Nanobody variants against a putative antibiotic synthesis protein from Sodalis praecaptivus

The surface this nanobody covered was mainly a helix and the loop after it, where hydrophobic side chains lay among acidic and basic ones. The target was a putative antibiotic synthesis protein from Sodalis praecaptivus, possibly a single domain of it. All structures and binding effects described here were computed, not measured.

Target sequence: MTADYIRKLIYKIACDTTGEAVEMINASGRLTIPARDAIEFMVRLEALLDCSLGWTRYQPLTISVDELTDIVHRAYHARASAGKAFFSYHP

Starting nanobody: QVQLVESGGGLVQAGGSLRLSCAASGFSVSTRAMAWYRQAPGKEREWVAAINPDGSLTKYADSVKGRFTISRDNAKNTVYLQMNSLKPEDTAVYYCYVADDGSYWGQGTQVTVSA

In silico complex, binder last:
Amino acid sequence: MTADYIRKLIYKIACDTTGEAVEMINASGRLTIPARDAIEFMVRLEALLDCSLGWTRYQPLTISVDELTDIVHRAYHARASAGKAFFSYHP
Amino acid sequence: QVQLVESGGGLVQAGGSLRLSCAASGFSVSTRAMAWYRQAPGKEREWVAAINPDGSLTKYADSVKGRFTISRDNAKNTVYLQMNSLKPEDTAVYYCYVADDGSYWGQGTQVTVSA
């Protein structure tokens, strides 16, 4: 699974979850996801990746798309050896 | 070892109700977000509903909002999906889902809604 593919999944799920247009996310380069939408976003992302990202609190999520893509890409390639959470999200 | 077992599916007429159960073992449902997914024949599996660890936040797909309710019973380590006002388009295999040290899915329970 390439970083480019992960980035496309993140965009798709974020738009599905928040109703925000992809153009608005592109313009800012950041995701701003309210706590209620973060439940759906993280659940769907973890389900597609077949691994936990260590999300233990469902708070508003604010993160750059590039940073999140990199975190997910590293977690995906490390999952078979570690199987551990790489970070927790905080507002 | 994490296991999820769905039950409560069946055949029901449009407008009817069903309650699905997801019995969990190997972890406490109070410590993880839990979700329901469904898969209709020839379609990709789609997210239906989710509930956070303490039950204070729930969210639903637009297609089921107002008709379905996700809930939990921590004493029974079980998550539920109450499905009301069922429609033929709700016909699918319903799966319970949790992320722990990996993704875990139940075996699924068939829901069939006749016109």

Residues are numbered sequentially along each chain, not by an antibody scheme. At the outset, the binder's framework residues Y37, W47 and W105 lay against the target helix at V43, at E40 and R44, and at A47, respectively. CDR2 reached the acidic pair D37 and E40 on that helix, while CDR3 covered its far end and the adjoining loop. Each variant was made from the current lead, initially the starting design, and compared with it.

The first variant changed S to R at position 103 in CDR3, where the serine rested against target D50. This was predicted to leave the binder far less able to bind. No reliable pose emerged. Although an acidic neighbour might seem to invite arginine, the long side chain may not have fitted there.

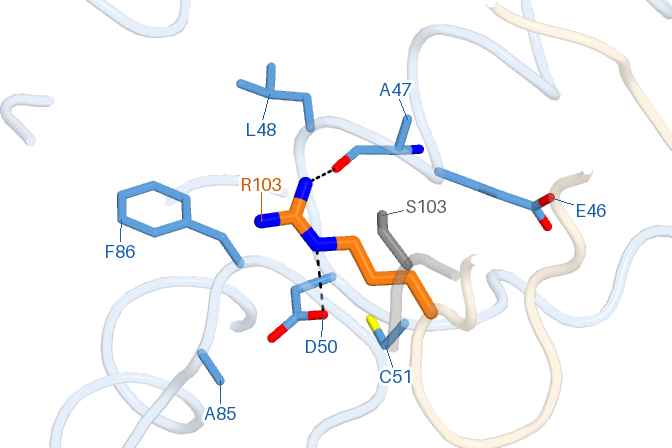
S to R at binder position 103 near target E46, D50 and C51, with the old side chain gray, the new one orange and target residues blue. The close-ups each come from a single predicted structure, whose polar contacts are dashed; the text follows the consensus of the predictions, so the two can differ.

The next variant combined T to Y at position 58 in CDR2 with G to N at position 102 in CDR3. The threonine had grazed target R36 and I39, and the glycine target D50, C51 and S52. The pair was expected to lose a great deal of affinity, and the model could not place it with confidence. Both changes added bulk at the edge of the interface, but their effects could not be separated.

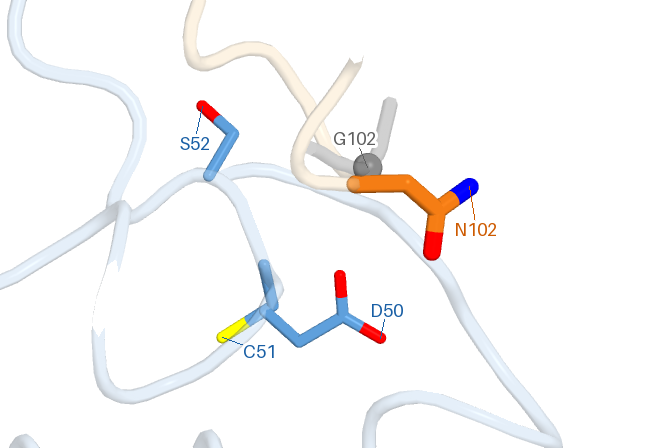
G to N at binder position 102, with the variant laid onto the earlier design's pose beside target D50, C51 and S52.

In CDR1, A to N at position 33 replaced a small side chain that lay against target Y58. With this change introduced, predicted binding improved, and the variant became the current lead. The asparagine packed against target V43, and binder L57 picked up contacts with target R36 and Y58. The longer side chain probably reached helix surface that alanine had left uncovered.

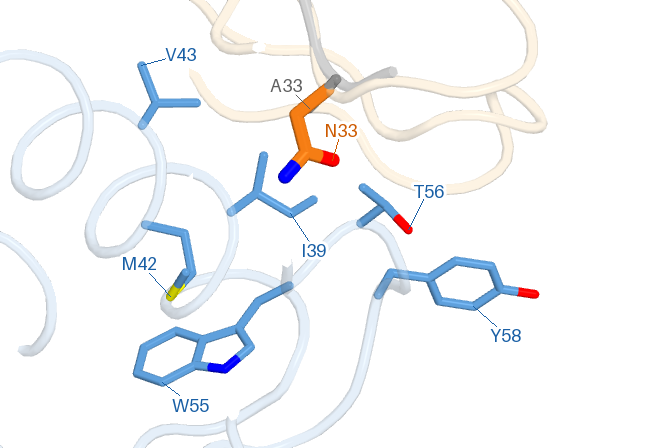
A to N at binder position 33, shown with target I39, M42, V43, W55, T56 and Y58.

Then came S to I at position 103. In the current lead, the serine touched target D50 and hydrogen-bonded to the backbone of target E46. Computed affinity stood above that of the lead, so the isoleucine was carried forward. It packed against target E46, D50, C51 and S52. Binder Y97 gained a hydrogen bond to the backbone of target V43, while binder A99 lost contact with target S52. A compact hydrophobic group seemed to fill the junction of helix and loop well enough to outweigh the lost serine bond.

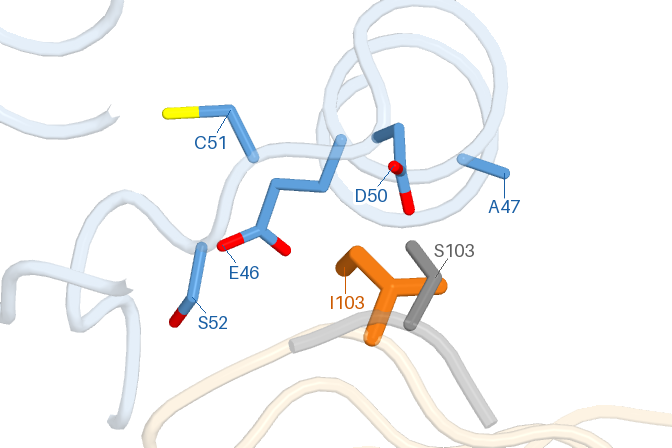
S to I at binder position 103, among target E46, A47, D50, C51 and S52.

G to R at position 102 altered a glycine that now only brushed target S52 and K84. The change weakened predicted binding and was dropped. The arginine made only glancing contact with target D50, C51 and R79. Neighbouring CDR3 residues gained backbone hydrogen bonds, but binder W47 lost target R44, and binder N52 and D54 lost target Y58. Replacing the flexible glycine may have shifted the binder at the expense of contacts farther away.

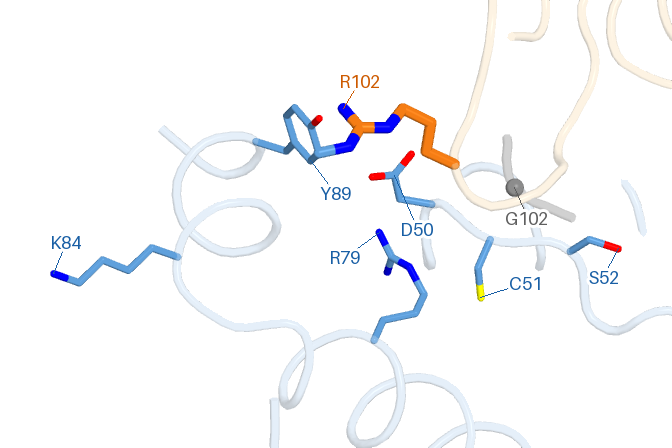
G to R at binder position 102, with target residues including D50, C51, S52, R79 and K84.

K to M at position 59 changed a CDR2 lysine that formed salt bridges with target D37 and E40, hydrogen-bonded to the backbone of target T17 and lay against target R36. The model's reading was a large loss in affinity, with no dependable pose. Methionine has a similar reach but no charged amine, which suggested that the polar interactions mattered.

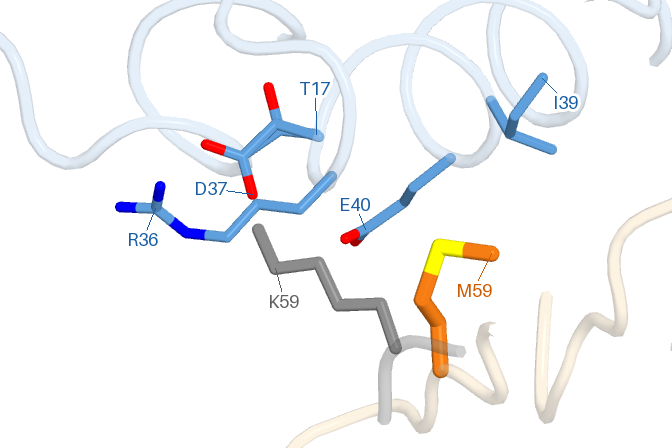
K to M at binder position 59, beside target T17, R36, D37, I39 and E40.

K to R at position 59 replaced the same lysine, with its links to target T17, D37 and E40. This variant was thought to be much less able to bind than the current lead, and it too lacked a trustworthy pose. Positive charge alone was apparently not enough, and the broad tip of arginine may have fitted poorly where lysine's small amine had sat.

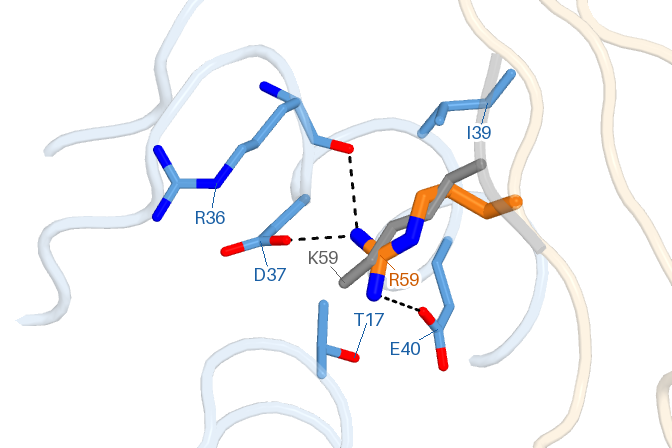
K to R at binder position 59, shown with target T17, R36, D37, I39 and E40.

I to W at position 103 enlarged the residue lying against target E46, D50, C51 and S52. The variant was predicted to lose much of the lead's affinity, and its placement was uncertain. The rigid indole was probably too large for the space that isoleucine filled.

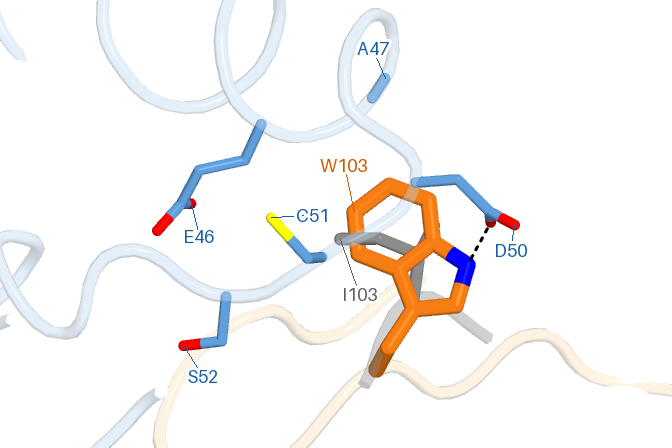
I to W at binder position 103, near target E46, A47, D50, C51 and S52.

Another variant paired T to R at position 58 with I to Y at position 103. The threonine had only skimmed target R36, while the isoleucine occupied the junction of helix and loop. With both changes in place, modelled binding weakened sharply, and no convincing complex formed. Charge repulsion from target R36 or crowding by the tyrosine ring could each have contributed.

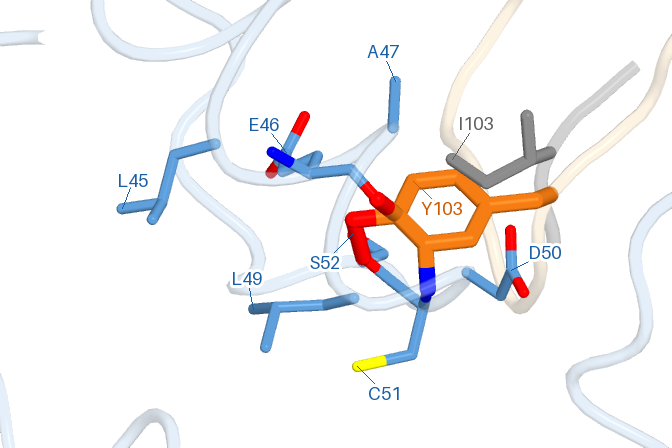
I to Y at binder position 103, with target residues including E46, D50, C51 and S52.

Y to L at position 97 changed a CDR3 tyrosine that packed against target V43 and A47 and hydrogen-bonded to the backbone of both. Predicted affinity fell below that of the current lead. Leucine kept only the packing on target A47, and binder Y37 also lost target V43. New hydrogen bonds from binder N33 to target W55 and Y58 did not compensate. The helix face appeared to favor tyrosine's combination of ring and hydroxyl.

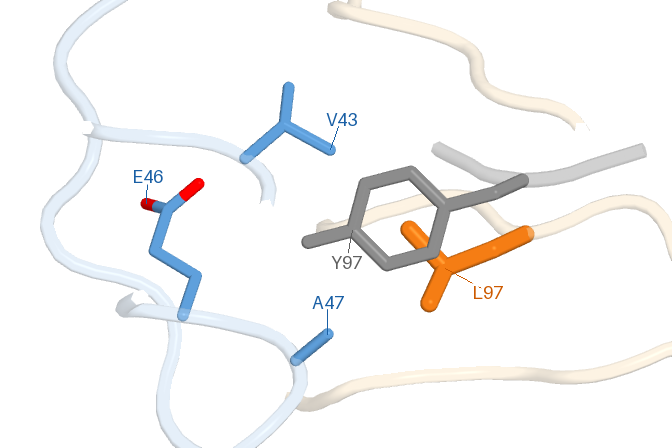
Y to L at binder position 97, facing target V43, E46 and A47.

N to R at position 33 was made together with D to K at position 100 in CDR3. In this comparison the asparagine touched target I39, V43, W55 and R57 only lightly, and the aspartate made a backbone hydrogen bond to target S52. The pair improved computed binding and became the current lead. The arginine packed against target I39, M42, V43 and Y58, formed a salt bridge with target E46 and hydrogen-bonded to the backbone of target W55. The lysine retained the backbone bond to target S52. Arginine's long stem and charged tip plausibly suited this mixed site, but swapping an acid for a base at position 100 might also have helped near an acidic surface, and neither change was tested alone.

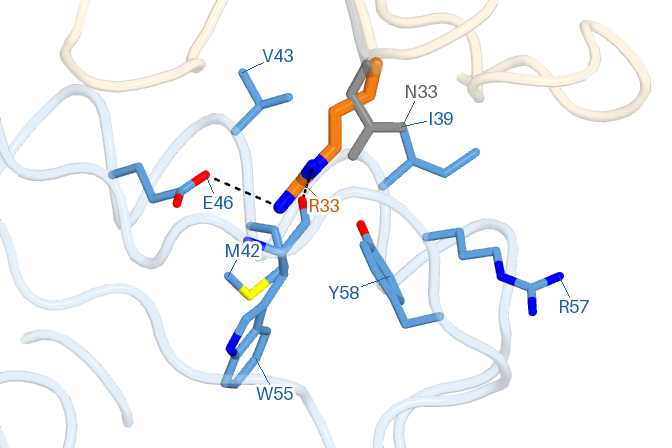
N to R at binder position 33, among target I39, M42, V43, E46, W55, R57 and Y58.

The following variant carried R to N at position 32 in CDR1 and N to F at position 52 in CDR2. The original residues had rested on target T56 and I39, respectively. The prediction was a steep drop in affinity, without a credible pose. The shorter residue may have lost T56, or the ring may have crowded I39.

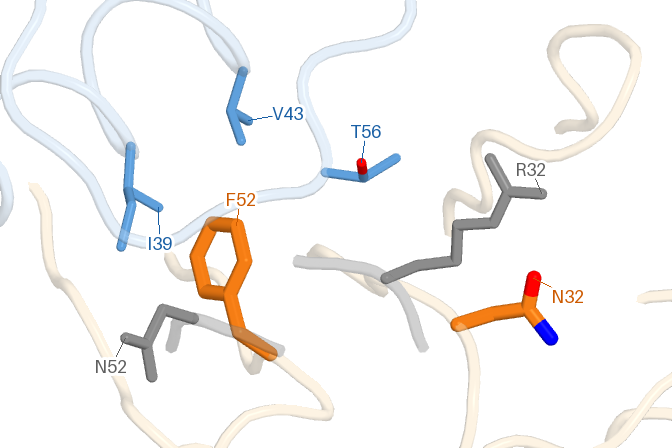
N to F at binder position 52 and R to N at position 32, with target I39, V43 and T56.

L to S at position 57 in CDR2 was combined with I to D at position 103. The leucine had covered target A35 and I39, and the isoleucine target E46, D50, C51 and S52. This variant was expected to be far less able to bind, and it could not be reliably positioned. Both changes removed hydrophobic packing, and the aspartate would have faced acidic target residues, so either could have been responsible.

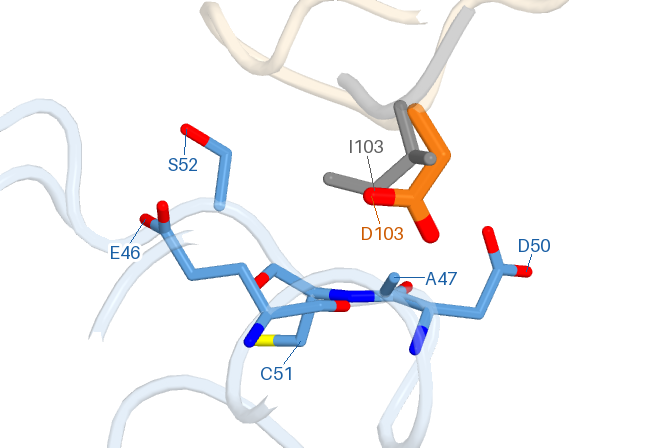
I to D at binder position 103, with the variant laid onto the earlier design's pose near target E46, D50 and S52.

D to Y at position 101 replaced a CDR3 aspartate that lay against target F86. The variant lost substantial predicted affinity. The tyrosine packed against target K84 instead of pairing with the F86 ring. Binder R33 lost target I39, while binder L57 and T58 gained contacts with target R36. These modest shifts did not clearly explain so large a loss.

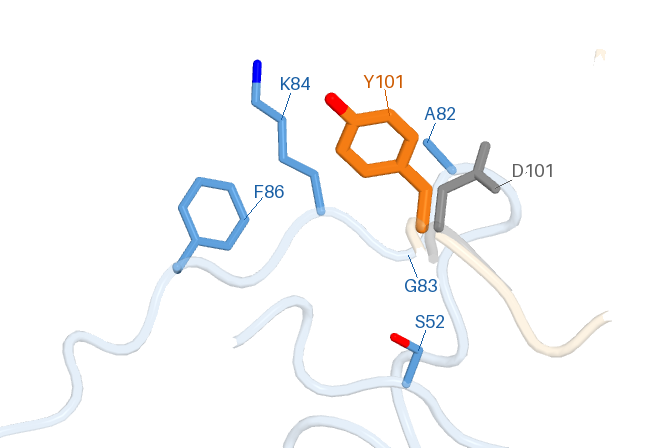
D to Y at binder position 101, shown with target S52, A82, G83, K84 and F86.

R to K at position 32 changed the arginine resting on target T56. With lysine introduced, modelled binding became much weaker. The new side chain held no steady contact with the target. Since the charge was preserved, arginine's reach or flat tip probably mattered, which would also fit the earlier paired variant carrying asparagine here.

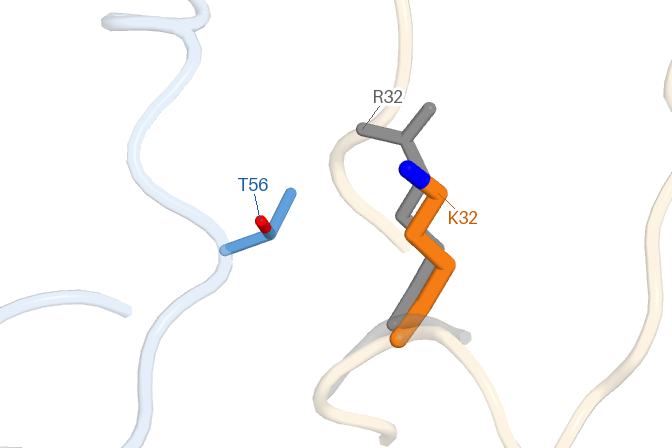
R to K at binder position 32, beside target T56.

K to R at position 59 was then made in the lead carrying R33 and K100, where the lysine still engaged target T17, R36, D37 and E40. Computed affinity stood far below that of the current lead. This time a pose was available, in which arginine kept both salt bridges but lost the hydrogen bond to the backbone of target T17 and brought its charge close to target R36. Binder Y97 also lost its bond to the backbone of target V43. Lysine seemed able to satisfy the acids and the backbone together in a way that neither arginine nor methionine could.

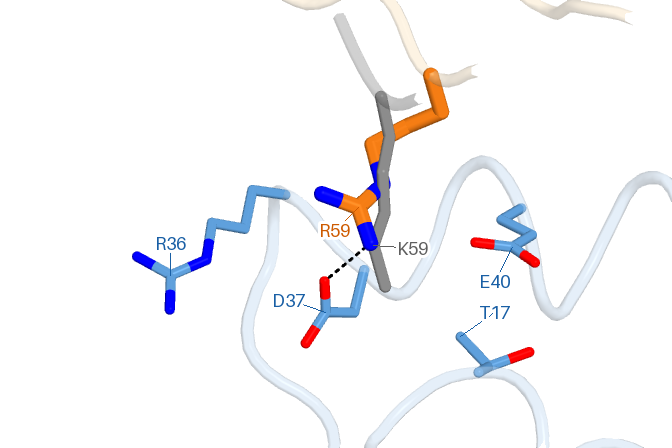
K to R at binder position 59, with target T17, R36, D37 and E40.

The best design overall differed from the start by A to R at position 33, D to K at position 100 and S to I at position 103. Its predicted binding was far better than that of the starting nanobody, and its interface was modelled with confidence.

Final nanobody: QVQLVESGGGLVQAGGSLRLSCAASGFSVSTRRMAWYRQAPGKEREWVAAINPDGSLTKYADSVKGRFTISRDNAKNTVYLQMNSLKPEDTAVYYCYVAKDGIYWGQGTQVTVSA

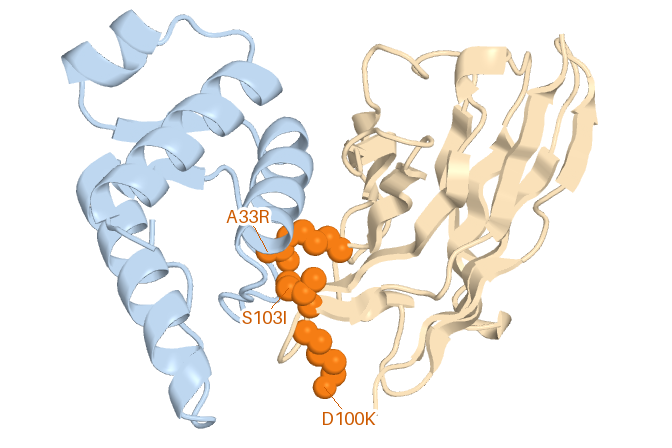
The whole final complex, with the target pale blue, the binder pale orange and side chains that differ from the start as orange spheres.

The predictions favored a binder that covered the target helix around V43 and A47 with Y97 and framework aromatics, and anchored itself on either side. On one side, they called specifically for lysine at binder position 59, engaging target T17, D37 and E40. On the other, they preferred a medium-sized hydrophobic residue, isoleucine, at binder position 103. Between these, arginine at binder position 33 spanned hydrophobic surface to reach target E46, though it was only assessed alongside K100. The predictions also favored keeping binder R32, D101 and G102. They argued against bulky or charged residues at position 103, leucine in place of Y97, and treating lysine and arginine as interchangeable at positions 32 and 59.